Rebuilding a nanobody's grip on a SnoaL-like domain, one design at a time

The surface in question is a mostly greasy patch on a small protein, rich in aromatic rings, with a few charged residues set among them and a flexible tail end running alongside. It belongs to a SnoaL-like domain-containing protein from Nocardia, and the binder covering it is a nanobody. Every structure and every binding outcome described here is computed; nothing was measured.

Target sequence: MWDGDLALAEQIMAPEFTLRYAQPGADLYDDIHDPATFAAAIDKFRTERPGLRFSTQGQPVVEMTAARTGIVARPYGARVVDATGAVVRDISGTDILRFEDGRIVEVWSVSGGLAGRSFYA
Starting nanobody sequence: QVQLQESGGGLVQAGGSLRLSCAASGSTSSINAYGWYRQAPGKEREFVAAIYGRGITEYADSVKGRFTISRDNAKNTVYLQMNSLKPEDTAVYYCAVALDPFNLVDYWGQGTQVTVSS

Here is the predicted structure of the unmutated complex.
Amino acid sequence: MWDGDLALAEQIMAPEFTLRYAQPGADLYDDIHDPATFAAAIDKFRTERPGLRFSTQGQPVVEMTAARTGIVARPYGARVVDATGAVVRDISGTDILRFEDGRIVEVWSVSGGLAGRSFYA
Amino acid sequence: QVQLQESGGGLVQAGGSLRLSCAASGSTSSINAYGWYRQAPGKEREFVAAIYGRGITEYADSVKGRFTISRDNAKNTVYLQMNSLKPEDTAVYYCAVALDPFNLVDYWGQGTQVTVSS
Repeated sequence: MWDGDLALAEQIMAPEFTLRYAQPGADLYDDIHDPATFAAAIDKFRTERPGLRFSTQGQPVVEMTAARTGIVARPYGARVVDATGAVVRDISGTDILRFEDGRIVEVWSVSGGLAGRSFYA
Repeated sequence: QVQLQESGGGLVQAGGSLRLSCAASGSTSSINAYGWYRQAPGKEREFVAAIYGRGITEYADSVKGRFTISRDNAKNTVYLQMNSLKPEDTAVYYCAVALDPFNLVDYWGQGTQVTVSS
């Protein structure tokens, strides 16, 4: 989704959901509860940072209590490359996604602040 | 666009103090965090200190208790007070700004040299 297509947010997010970002200083998303608002925020963020790439890291932890209902913990990386191709920022974090009937209803997200680093540094 | 200008570096004896300043200009209303990093010759740039919204601060273990980050929002300026300086603090010190909740540095200053003699 963060590397993704804005239409994807409307496909995988519930009509109303909760974002819980615990990164230092990260209260910007506290009021976002709907897919359209979230998609607009993602688009703005990505458009402003063309060298930014998100990736999956490690193995997810999955606990499903029914088909398409459960919790997924997903480690991720974020990497920024400048115009010359040099990596200027490389960090990791983890998202925990709660699903109901195939749609995300709640997200817990954490990464380091300015001291943050990659899991593989 | 944000422009950053560091000042206050120089040569100081071990045990001494310096105060670094970083003045931000341009589109400063969207700044989420200010930070200080440093890079010694032959080493990777490393985190030193950060100040976030509502005054939350963070320090590298190697400087905790000796360095203090602060800011003056009216002047869009961040400071690094460095006390009890050691030769291993010798480095180029860079101001950094992040505009986003992931704290991916969007702008770097040009750096100011700090040299601590034994």

Residues are numbered sequentially along each chain, not by an antibody scheme. In the starting model, the nanobody's third loop, CDR3, does much of the work. Its Phe102 sits among the target's Trp2, Tyr21, Phe45 and Phe54, while its Asp100 and Asp106 form salt bridges with the target's Arg49. Nearer the tail, the binder's Ala33, Tyr37, Phe47, Ala50 and Tyr52 gather around the target's Leu114. Each design below is compared with the incumbent, the best design at that point.

Problem: If the F102R variant were made, would it lose grip on the target?

Solution: Yes, its grip is predicted to loosen greatly, so the starting design remains the incumbent. Phe102, in CDR3, packs against four of the target's aromatic residues: Trp2, Tyr21, Phe45 and Phe54. With Arg102 the model settles on no trustworthy pose. A likely reason is that a charged side chain is costly to bury among rings.

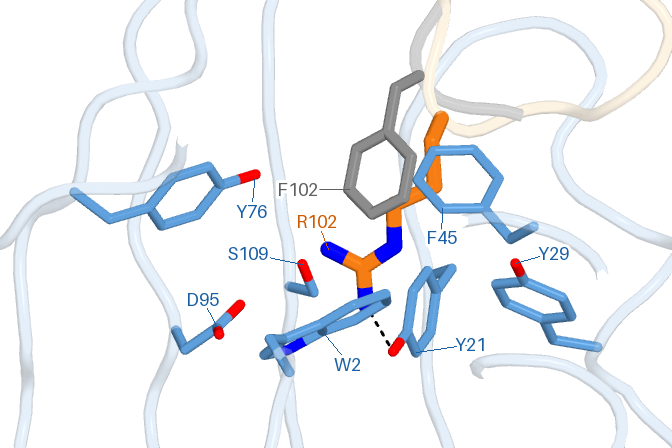
Close-up of F102R, with the old side chain in gray, the new one in orange and target residues including Trp2, Tyr21, Phe45 and Tyr76 in blue. Here and below, any dashes link polar atoms that lie close in one sampled model; a bond that most other predictions lack is treated as absent in the text.

Problem: How does the A33E/F102W/N103G variant compare with the incumbent in its affinity for the target?

Solution: It is predicted to match the incumbent closely, and the incumbent stays. In CDR1, Glu33 still packs on the target's Leu114, as Ala33 did. In CDR3, Trp102 keeps aromatic company and gains a hydrogen bond to the target's Tyr76. Gly103 keeps its backbone bond to the target's Arg89 but loses the asparagine side chain's bond to the backbone of Pro24, along with its packing on Gly113 and Leu114. Gains and losses may roughly cancel, though the three changes cannot be separated.

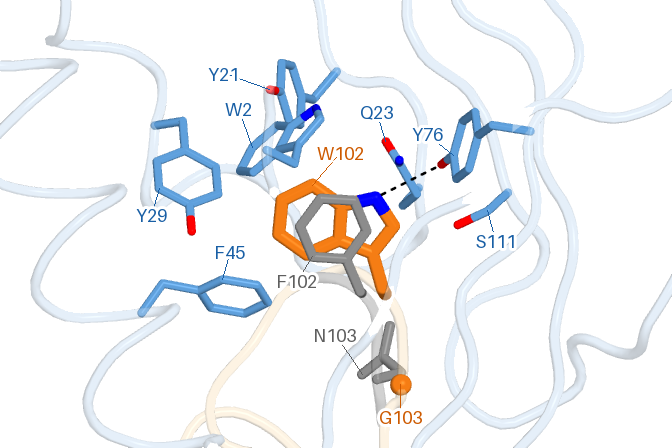
Close-up of F102W and N103G, with target residues including Tyr21, Gln23, Phe45 and Tyr76.

Problem: How would you characterise the impact of Y34A on the bound state?

Solution: The bound state is predicted to be essentially unaltered, and the incumbent stays. Tyr34 lies in CDR1 but only grazes the target's Leu114, and Ala34 does the same. Removing a large ring probably costs little here because the ring was contributing little.

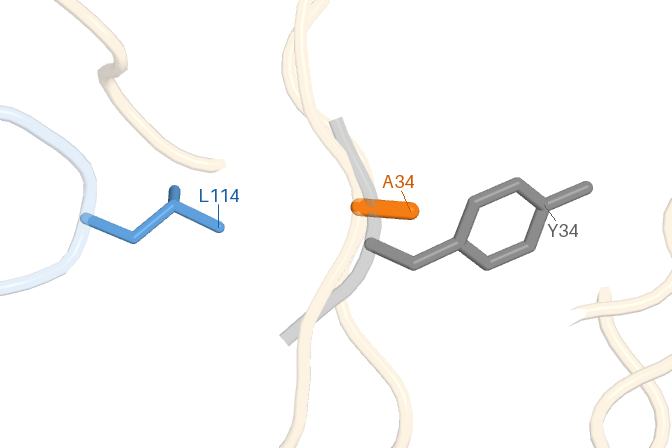
Close-up of Y34A, with the target's Leu114.

Problem: If the P101G/N103L/L104I variant were made, would it lose grip on the target?

Solution: Yes, its grip is predicted to loosen, and the incumbent stays. All three positions are in CDR3. Pro101 packs on the target's Ala26 and Tyr29, which Gly101 scarcely meets. Leu103 finds packing on the target's Gln23, Gly25 and Gly113 but gives up both of Asn103's hydrogen bonds. Ile104 keeps the target's Leu52 and loses Arg89 and Ile91. Lost polar bonds and thinner packing fit the result, but no single change can be blamed.

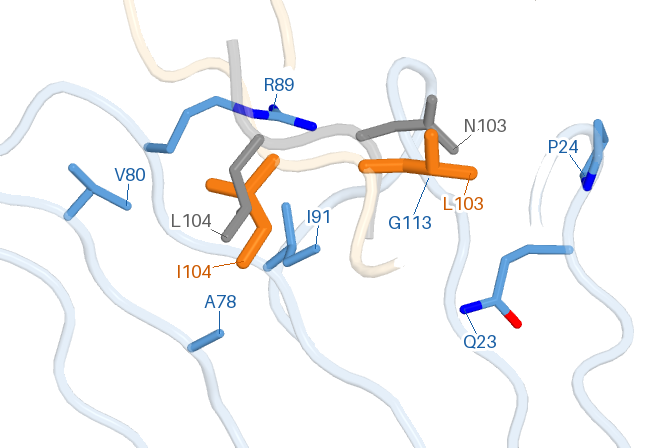
Close-up of N103L and L104I, with target residues including Gln23, Pro24, Arg89 and Ile91.

Problem: How does the D100N/F102R/N103M variant compare with the incumbent in its affinity for the target?

Solution: It is predicted to outperform the incumbent, and all three CDR3 changes are carried forward. The binder shifts its pose. Asn100 gives up Asp100's salt bridge with the target's Arg49, but Arg102 now forms one with the target's Asp95 and a hydrogen bond to Tyr76. Met103 packs on the target's Gln23, Gly25, Ala26 and Gly113. Arginine's charge plausibly suits Asp95 in this new pose. Arg102 failed alone, so its company seems to matter, but which partner helps is unresolved.

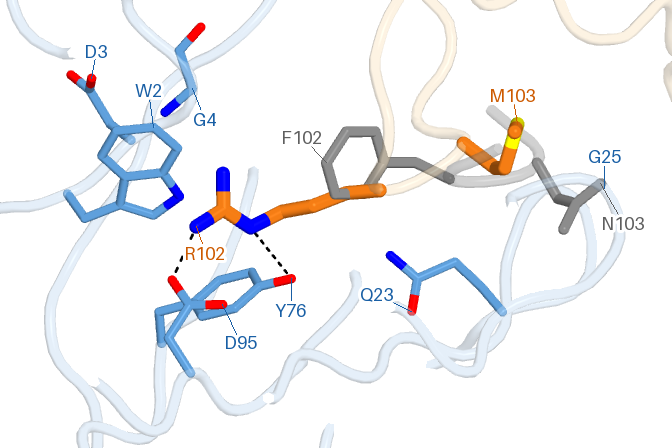
Close-up of F102R and N103M, with target residues including Gln23, Gly25, Tyr76 and Asp95.

Problem: How would you characterise the impact of Y52L/P101E/R102N on the bound state?

Solution: The bound state is predicted to be strongly destabilised, and the incumbent stays. Tyr52, in CDR2, packs on the target's Pro24, Gly25 and Leu114 and hydrogen-bonds to Leu114's backbone. In CDR3, Pro101 packs on the target's Tyr21, Tyr29 and Ile42, and Arg102 pairs with Asp95. The variant yields no reliable pose. Leucine cannot replace tyrosine's hydrogen bond, nor asparagine arginine's charge; either loss could contribute, as could Glu101.

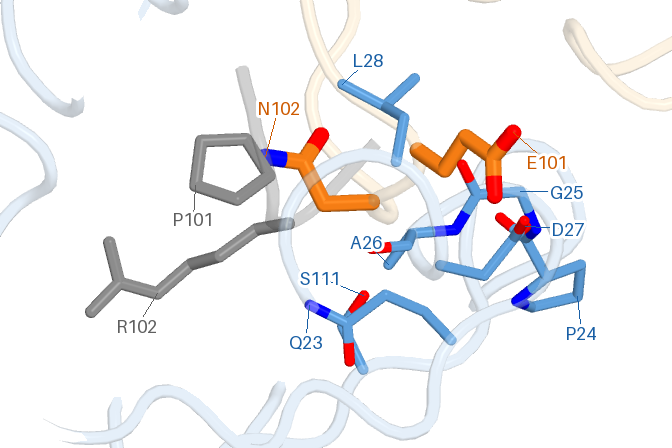
Close-up of R102N and P101E, the variant laid onto the earlier design's pose, with target residues including Gln23, Gly25, Asp27 and Ser111.

Problem: If the R102F variant were made, would it lose grip on the target?

Solution: Yes, its grip is predicted to loosen greatly, and the incumbent stays. This returns CDR3 position 102 to its starting residue, but now beside Asn100 and Met103. Arg102's salt bridge with the target's Asp95 and its bond to Tyr76 have no equivalent in phenylalanine, and no dependable pose emerges. The likeliest reason is the missing positive charge.

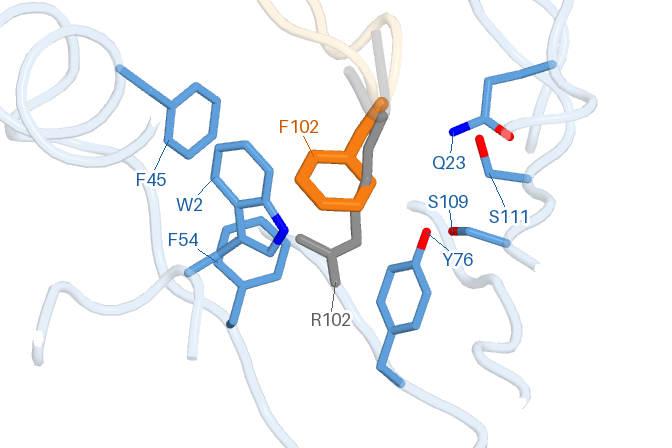
Close-up of R102F, with target residues including Trp2, Phe45, Phe54 and Tyr76.

Problem: How does the G53N variant compare with the incumbent in its affinity for the target?

Solution: It is predicted to outperform the incumbent, and the change is carried forward. Gly53, in CDR2, only brushes the target's Gly25. Asn53 packs on the target's Leu28, although Asn32 in CDR1 loses its packing on Tyr29. The gain probably comes from having a side chain to offer where glycine has none.

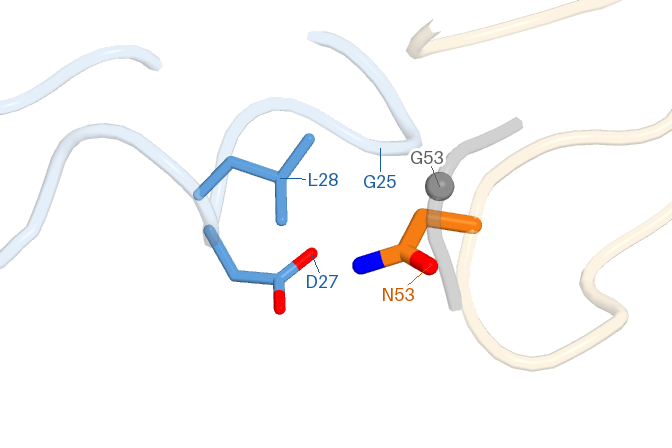
Close-up of G53N, with the target's Gly25, Asp27 and Leu28.

Problem: How would you characterise the impact of L104I on the bound state?

Solution: The bound state is predicted to be stabilised, and the change is carried forward. In CDR3, both Leu104 and Ile104 pack on the target's Phe54 and Ile91, while contact with Leu52 is lost. Elsewhere, the binder's Asn32 regains the target's Tyr29 and Pro101 reaches Ile42. The two side chains are equal in size and greasiness, and the contacts do not clearly explain the gain.

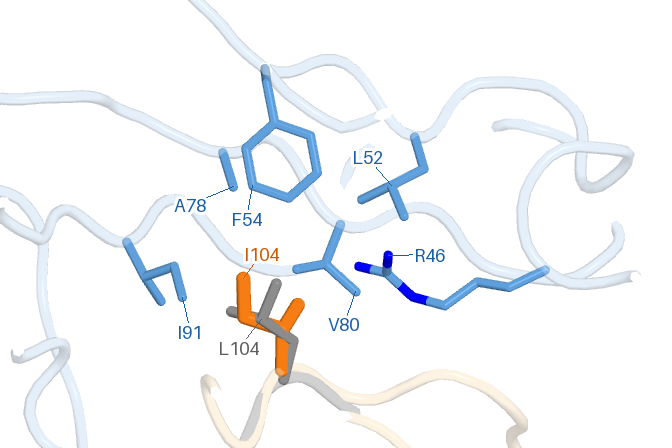
Close-up of L104I, with target residues including Leu52, Phe54, Val80 and Ile91.

Problem: If the R54G variant were made, would it lose grip on the target?

Solution: No, its grip is predicted to stay about the same, and the incumbent stays. Arg54, in CDR2, packs on the target's Asp27 and forms a salt bridge with it; Gly54 has no lasting contact. Losing a salt bridge at so little cost suggests that this one adds little overall.

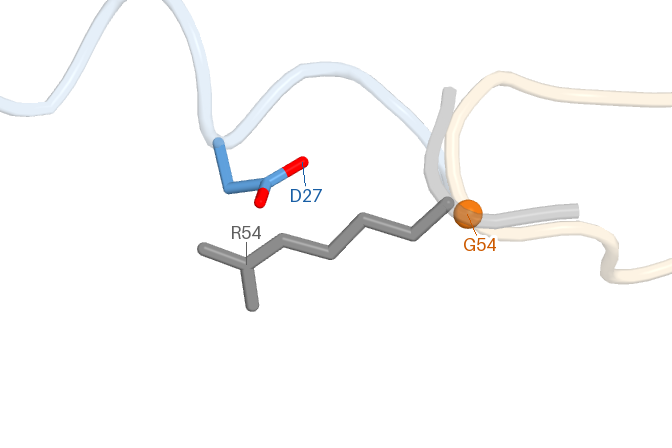
Close-up of R54G, with the target's Asp27.

Problem: How does the Y107N variant compare with the incumbent in its affinity for the target?

Solution: It is predicted to match the incumbent closely, and the incumbent stays. Tyr107, at the end of CDR3, packs on the target's Arg49, and Asn107 does not. Neighbouring binder residues pick up contacts instead: Ile104 with the target's Ala78, Val105 with Val80 and Asp106 with Leu52. These may offset the lost ring.

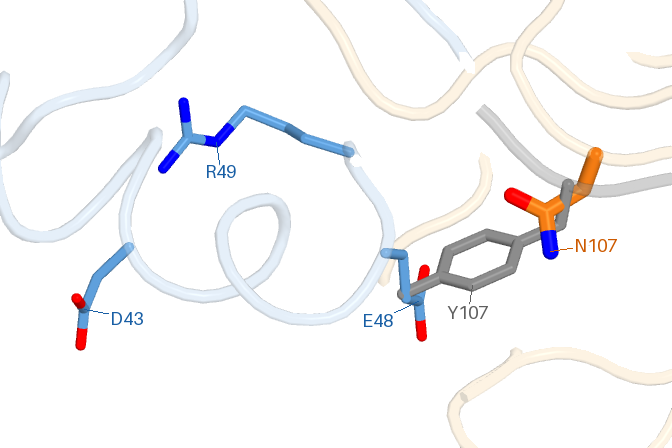
Close-up of Y107N, with the target's Asp43, Glu48 and Arg49.

Problem: How would you characterise the impact of A33V/N53L/N100I on the bound state?

Solution: The bound state is predicted to be strongly destabilised, and the incumbent stays. In CDR1, Ala33 packs on the target's Leu114. In CDR2, Asn53 packs on Gly25 and Leu28 and hydrogen-bonds to Asp27, while Asn100 in CDR3 barely meets the target. No credible pose survives the trio. Leucine cannot make Asn53's hydrogen bond, which may contribute, but the changes were not tested apart.

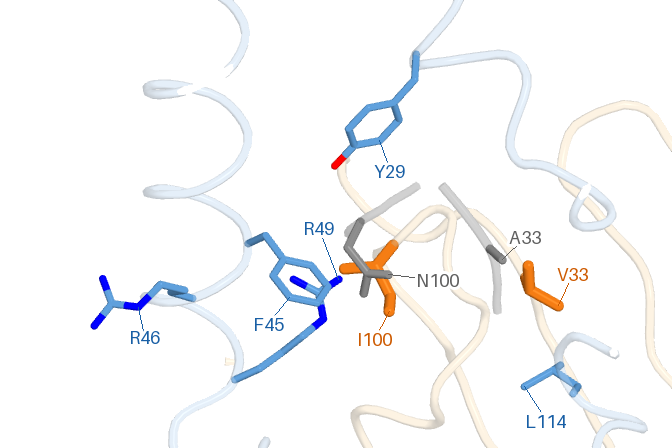
Close-up of N100I and A33V, with target residues including Tyr29, Phe45, Arg46 and Leu114.

Problem: If the G35S/P101K/D106E variant were made, would it lose grip on the target?

Solution: Yes, its grip is predicted to loosen greatly, and the incumbent stays. Position 35, in CDR1, hardly touches the target either way. In CDR3, Lys101 keeps the target's Tyr21 and Tyr29 but loses Ile42 and the backbone hydrogen bond to Gln23. Glu106 has the same charge as Asp106 yet loses the salt bridge with the target's Arg46. Those losses fit the outcome, without showing which change matters most.

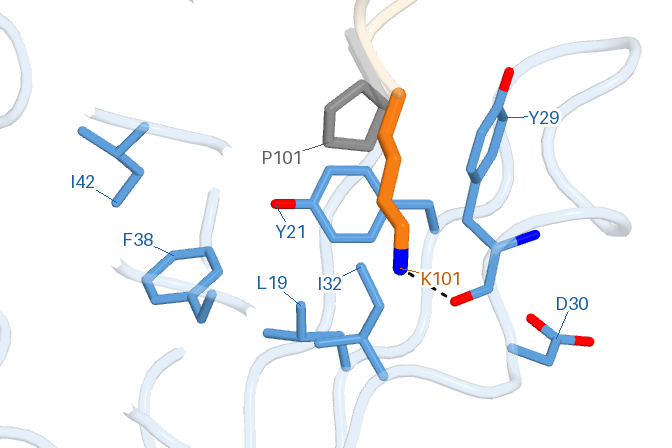
Close-up of P101K, with target residues including Tyr21, Tyr29, Asp30 and Ile42.

Problem: How does the A98M variant compare with the incumbent in its affinity for the target?

Solution: It is predicted to fall far short, and the incumbent stays. Ala98 sits at the start of CDR3 and only skims the target's Leu114, so lost contact cannot explain much. Met98 leaves the model without a convincing pose. Methionine is much larger, and there may simply be no room for it.

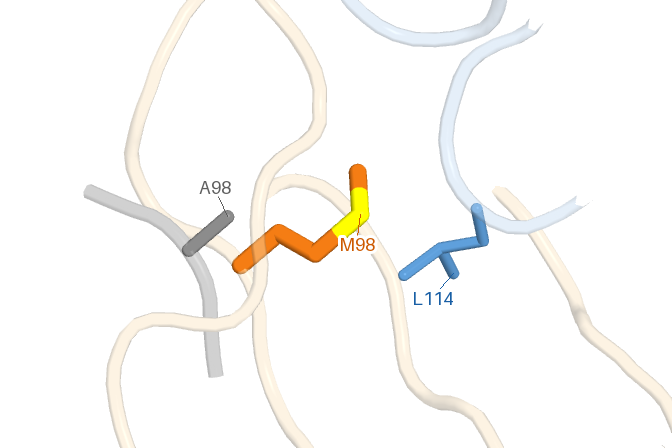
Close-up of A98M, with the target's Leu114.

Problem: How would you characterise the impact of R102Y on the bound state?

Solution: The bound state is predicted to be destabilised, and the incumbent stays. Tyr102 still packs on the target's Phe54 and Tyr76, keeps the backbone hydrogen bond to Ser111, and hydrogen-bonds to Trp2 and Asp95. What it lacks is Arg102's positive charge, so the salt bridge with Asp95 is gone, which probably accounts for some of the loss.

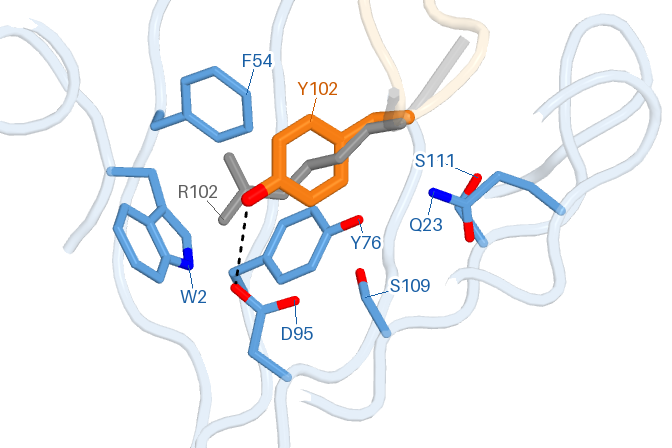
Close-up of R102Y, with target residues including Trp2, Phe54, Tyr76 and Asp95.

Problem: If the M103G variant were made, would it lose grip on the target?

Solution: Yes, its grip is predicted to loosen greatly, and the incumbent stays. Met103, in CDR3, packs on the target's Gln23, Gly25, Ala26 and Gly113, and Gly103 has no side chain to do so. Contacts made by the binder's Asn32 and Asn53 with the target's Tyr29 and Leu28 disappear too. Lost greasy bulk is the likely cause.

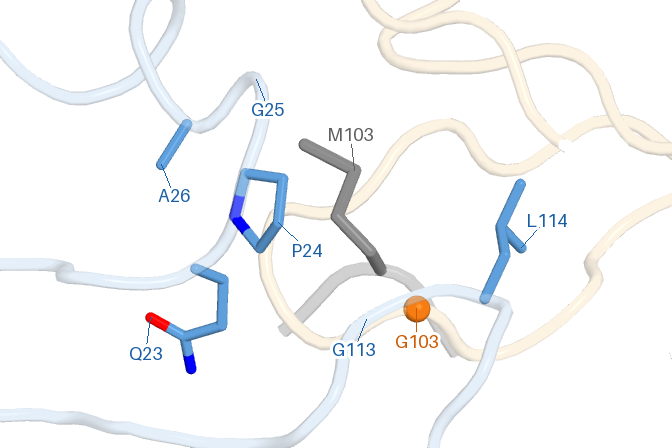
Close-up of M103G, with target residues including Gln23, Gly25, Ala26 and Gly113.

Problem: How does the N53D/E58R/N100H variant compare with the incumbent in its affinity for the target?

Solution: It is predicted to fall far short, and the incumbent stays. In CDR2, Asn53 hydrogen-bonds to the target's Asp27, while Glu58 barely touches Pro24 and Ala115. Asn100, in CDR3, is similarly marginal. The combination gives no pose worth trusting. Asp53 would bring a negative charge towards the target's Asp27, a plausible source of repulsion, but the other two changes may share the blame.

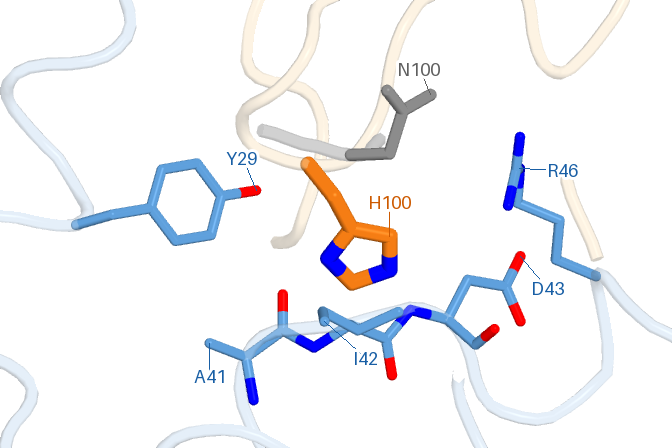
Close-up of N100H, the variant laid onto the earlier design's pose, with target residues including Tyr29, Ile42, Asp43 and Arg46.

Problem: How would you characterise the impact of R102F on the bound state, now that Asn53 and Ile104 are in place?

Solution: The bound state is again predicted to be strongly destabilised, and the incumbent stays. This time there is a pose to read: Phe102 packs on the target's Trp2, Phe45, Phe54 and Tyr76 and keeps the backbone hydrogen bond to Ser111. Even so, it forms no salt bridge with Asp95. Added aromatic packing apparently does not make up for the lost charge.

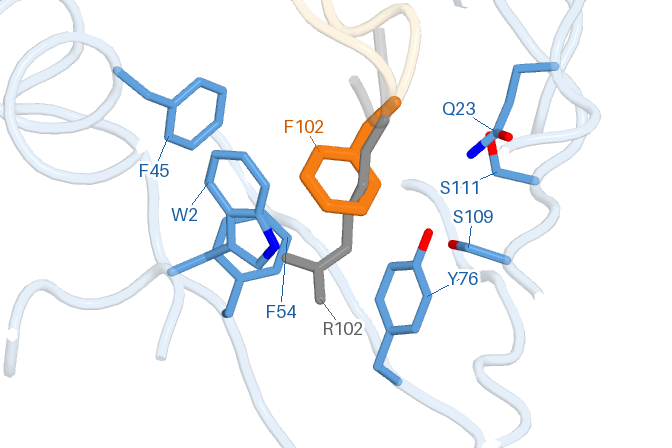
Close-up of R102F, with target residues including Trp2, Phe45, Phe54 and Tyr76.

The overall best is therefore the incumbent carrying G53N/D100N/F102R/N103M/L104I. It is predicted to bind far better than the starting design, though its modelled interface earns only moderate confidence.

Final nanobody sequence: QVQLQESGGGLVQAGGSLRLSCAASGSTSSINAYGWYRQAPGKEREFVAAIYNRGITEYADSVKGRFTISRDNAKNTVYLQMNSLKPEDTAVYYCAVALNPRMIVDYWGQGTQVTVSS

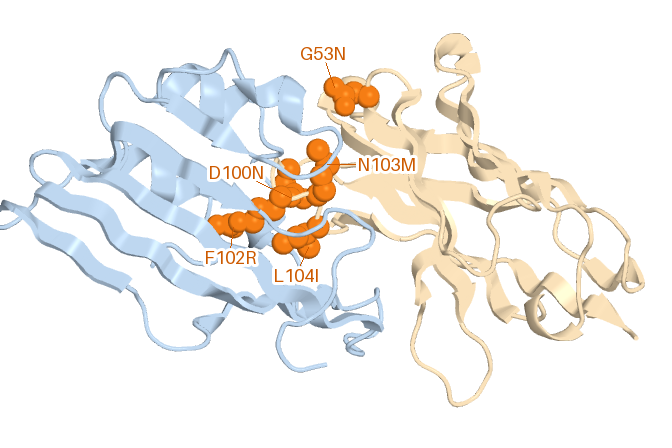
The whole final complex, with the target in pale blue, the binder in pale orange and the side chains that differ from the start as orange spheres.

What does this target want from a binder? In the final pose, the predictions favor a positive charge at position 102, facing the target's Asp95 and Tyr76. Arginine beats tyrosine there, and phenylalanine falls far behind. That preference depends on context, because arginine alone failed in the starting design.

Position 103 favors a long, greasy side chain against the target's Gln23, Gly25, Ala26 and Gly113. Glycine fails there now, though it was tolerated within a group of changes in the starting design. Position 104 favors isoleucine over leucine in the later pose, for reasons the contacts leave open. At position 53, asparagine beats glycine beside the target's Asp27 and Leu28; leucine and aspartate appeared only in losing groups.

Some residues look best left alone, with less certainty. Tyr52, Pro101 and Asp106 make many of the modelled contacts, and every design that changed them lost, but always alongside other changes. Positions 34, 54 and 107 appear forgiving, each tolerating a much smaller side chain.

The predictions also suggest what to avoid: bulk at position 98, an uncharged residue at 102 once the new pose is in place, and an empty spot at 103. A contact's presence is not proof of its worth, as the dispensable salt bridge at Arg54 shows.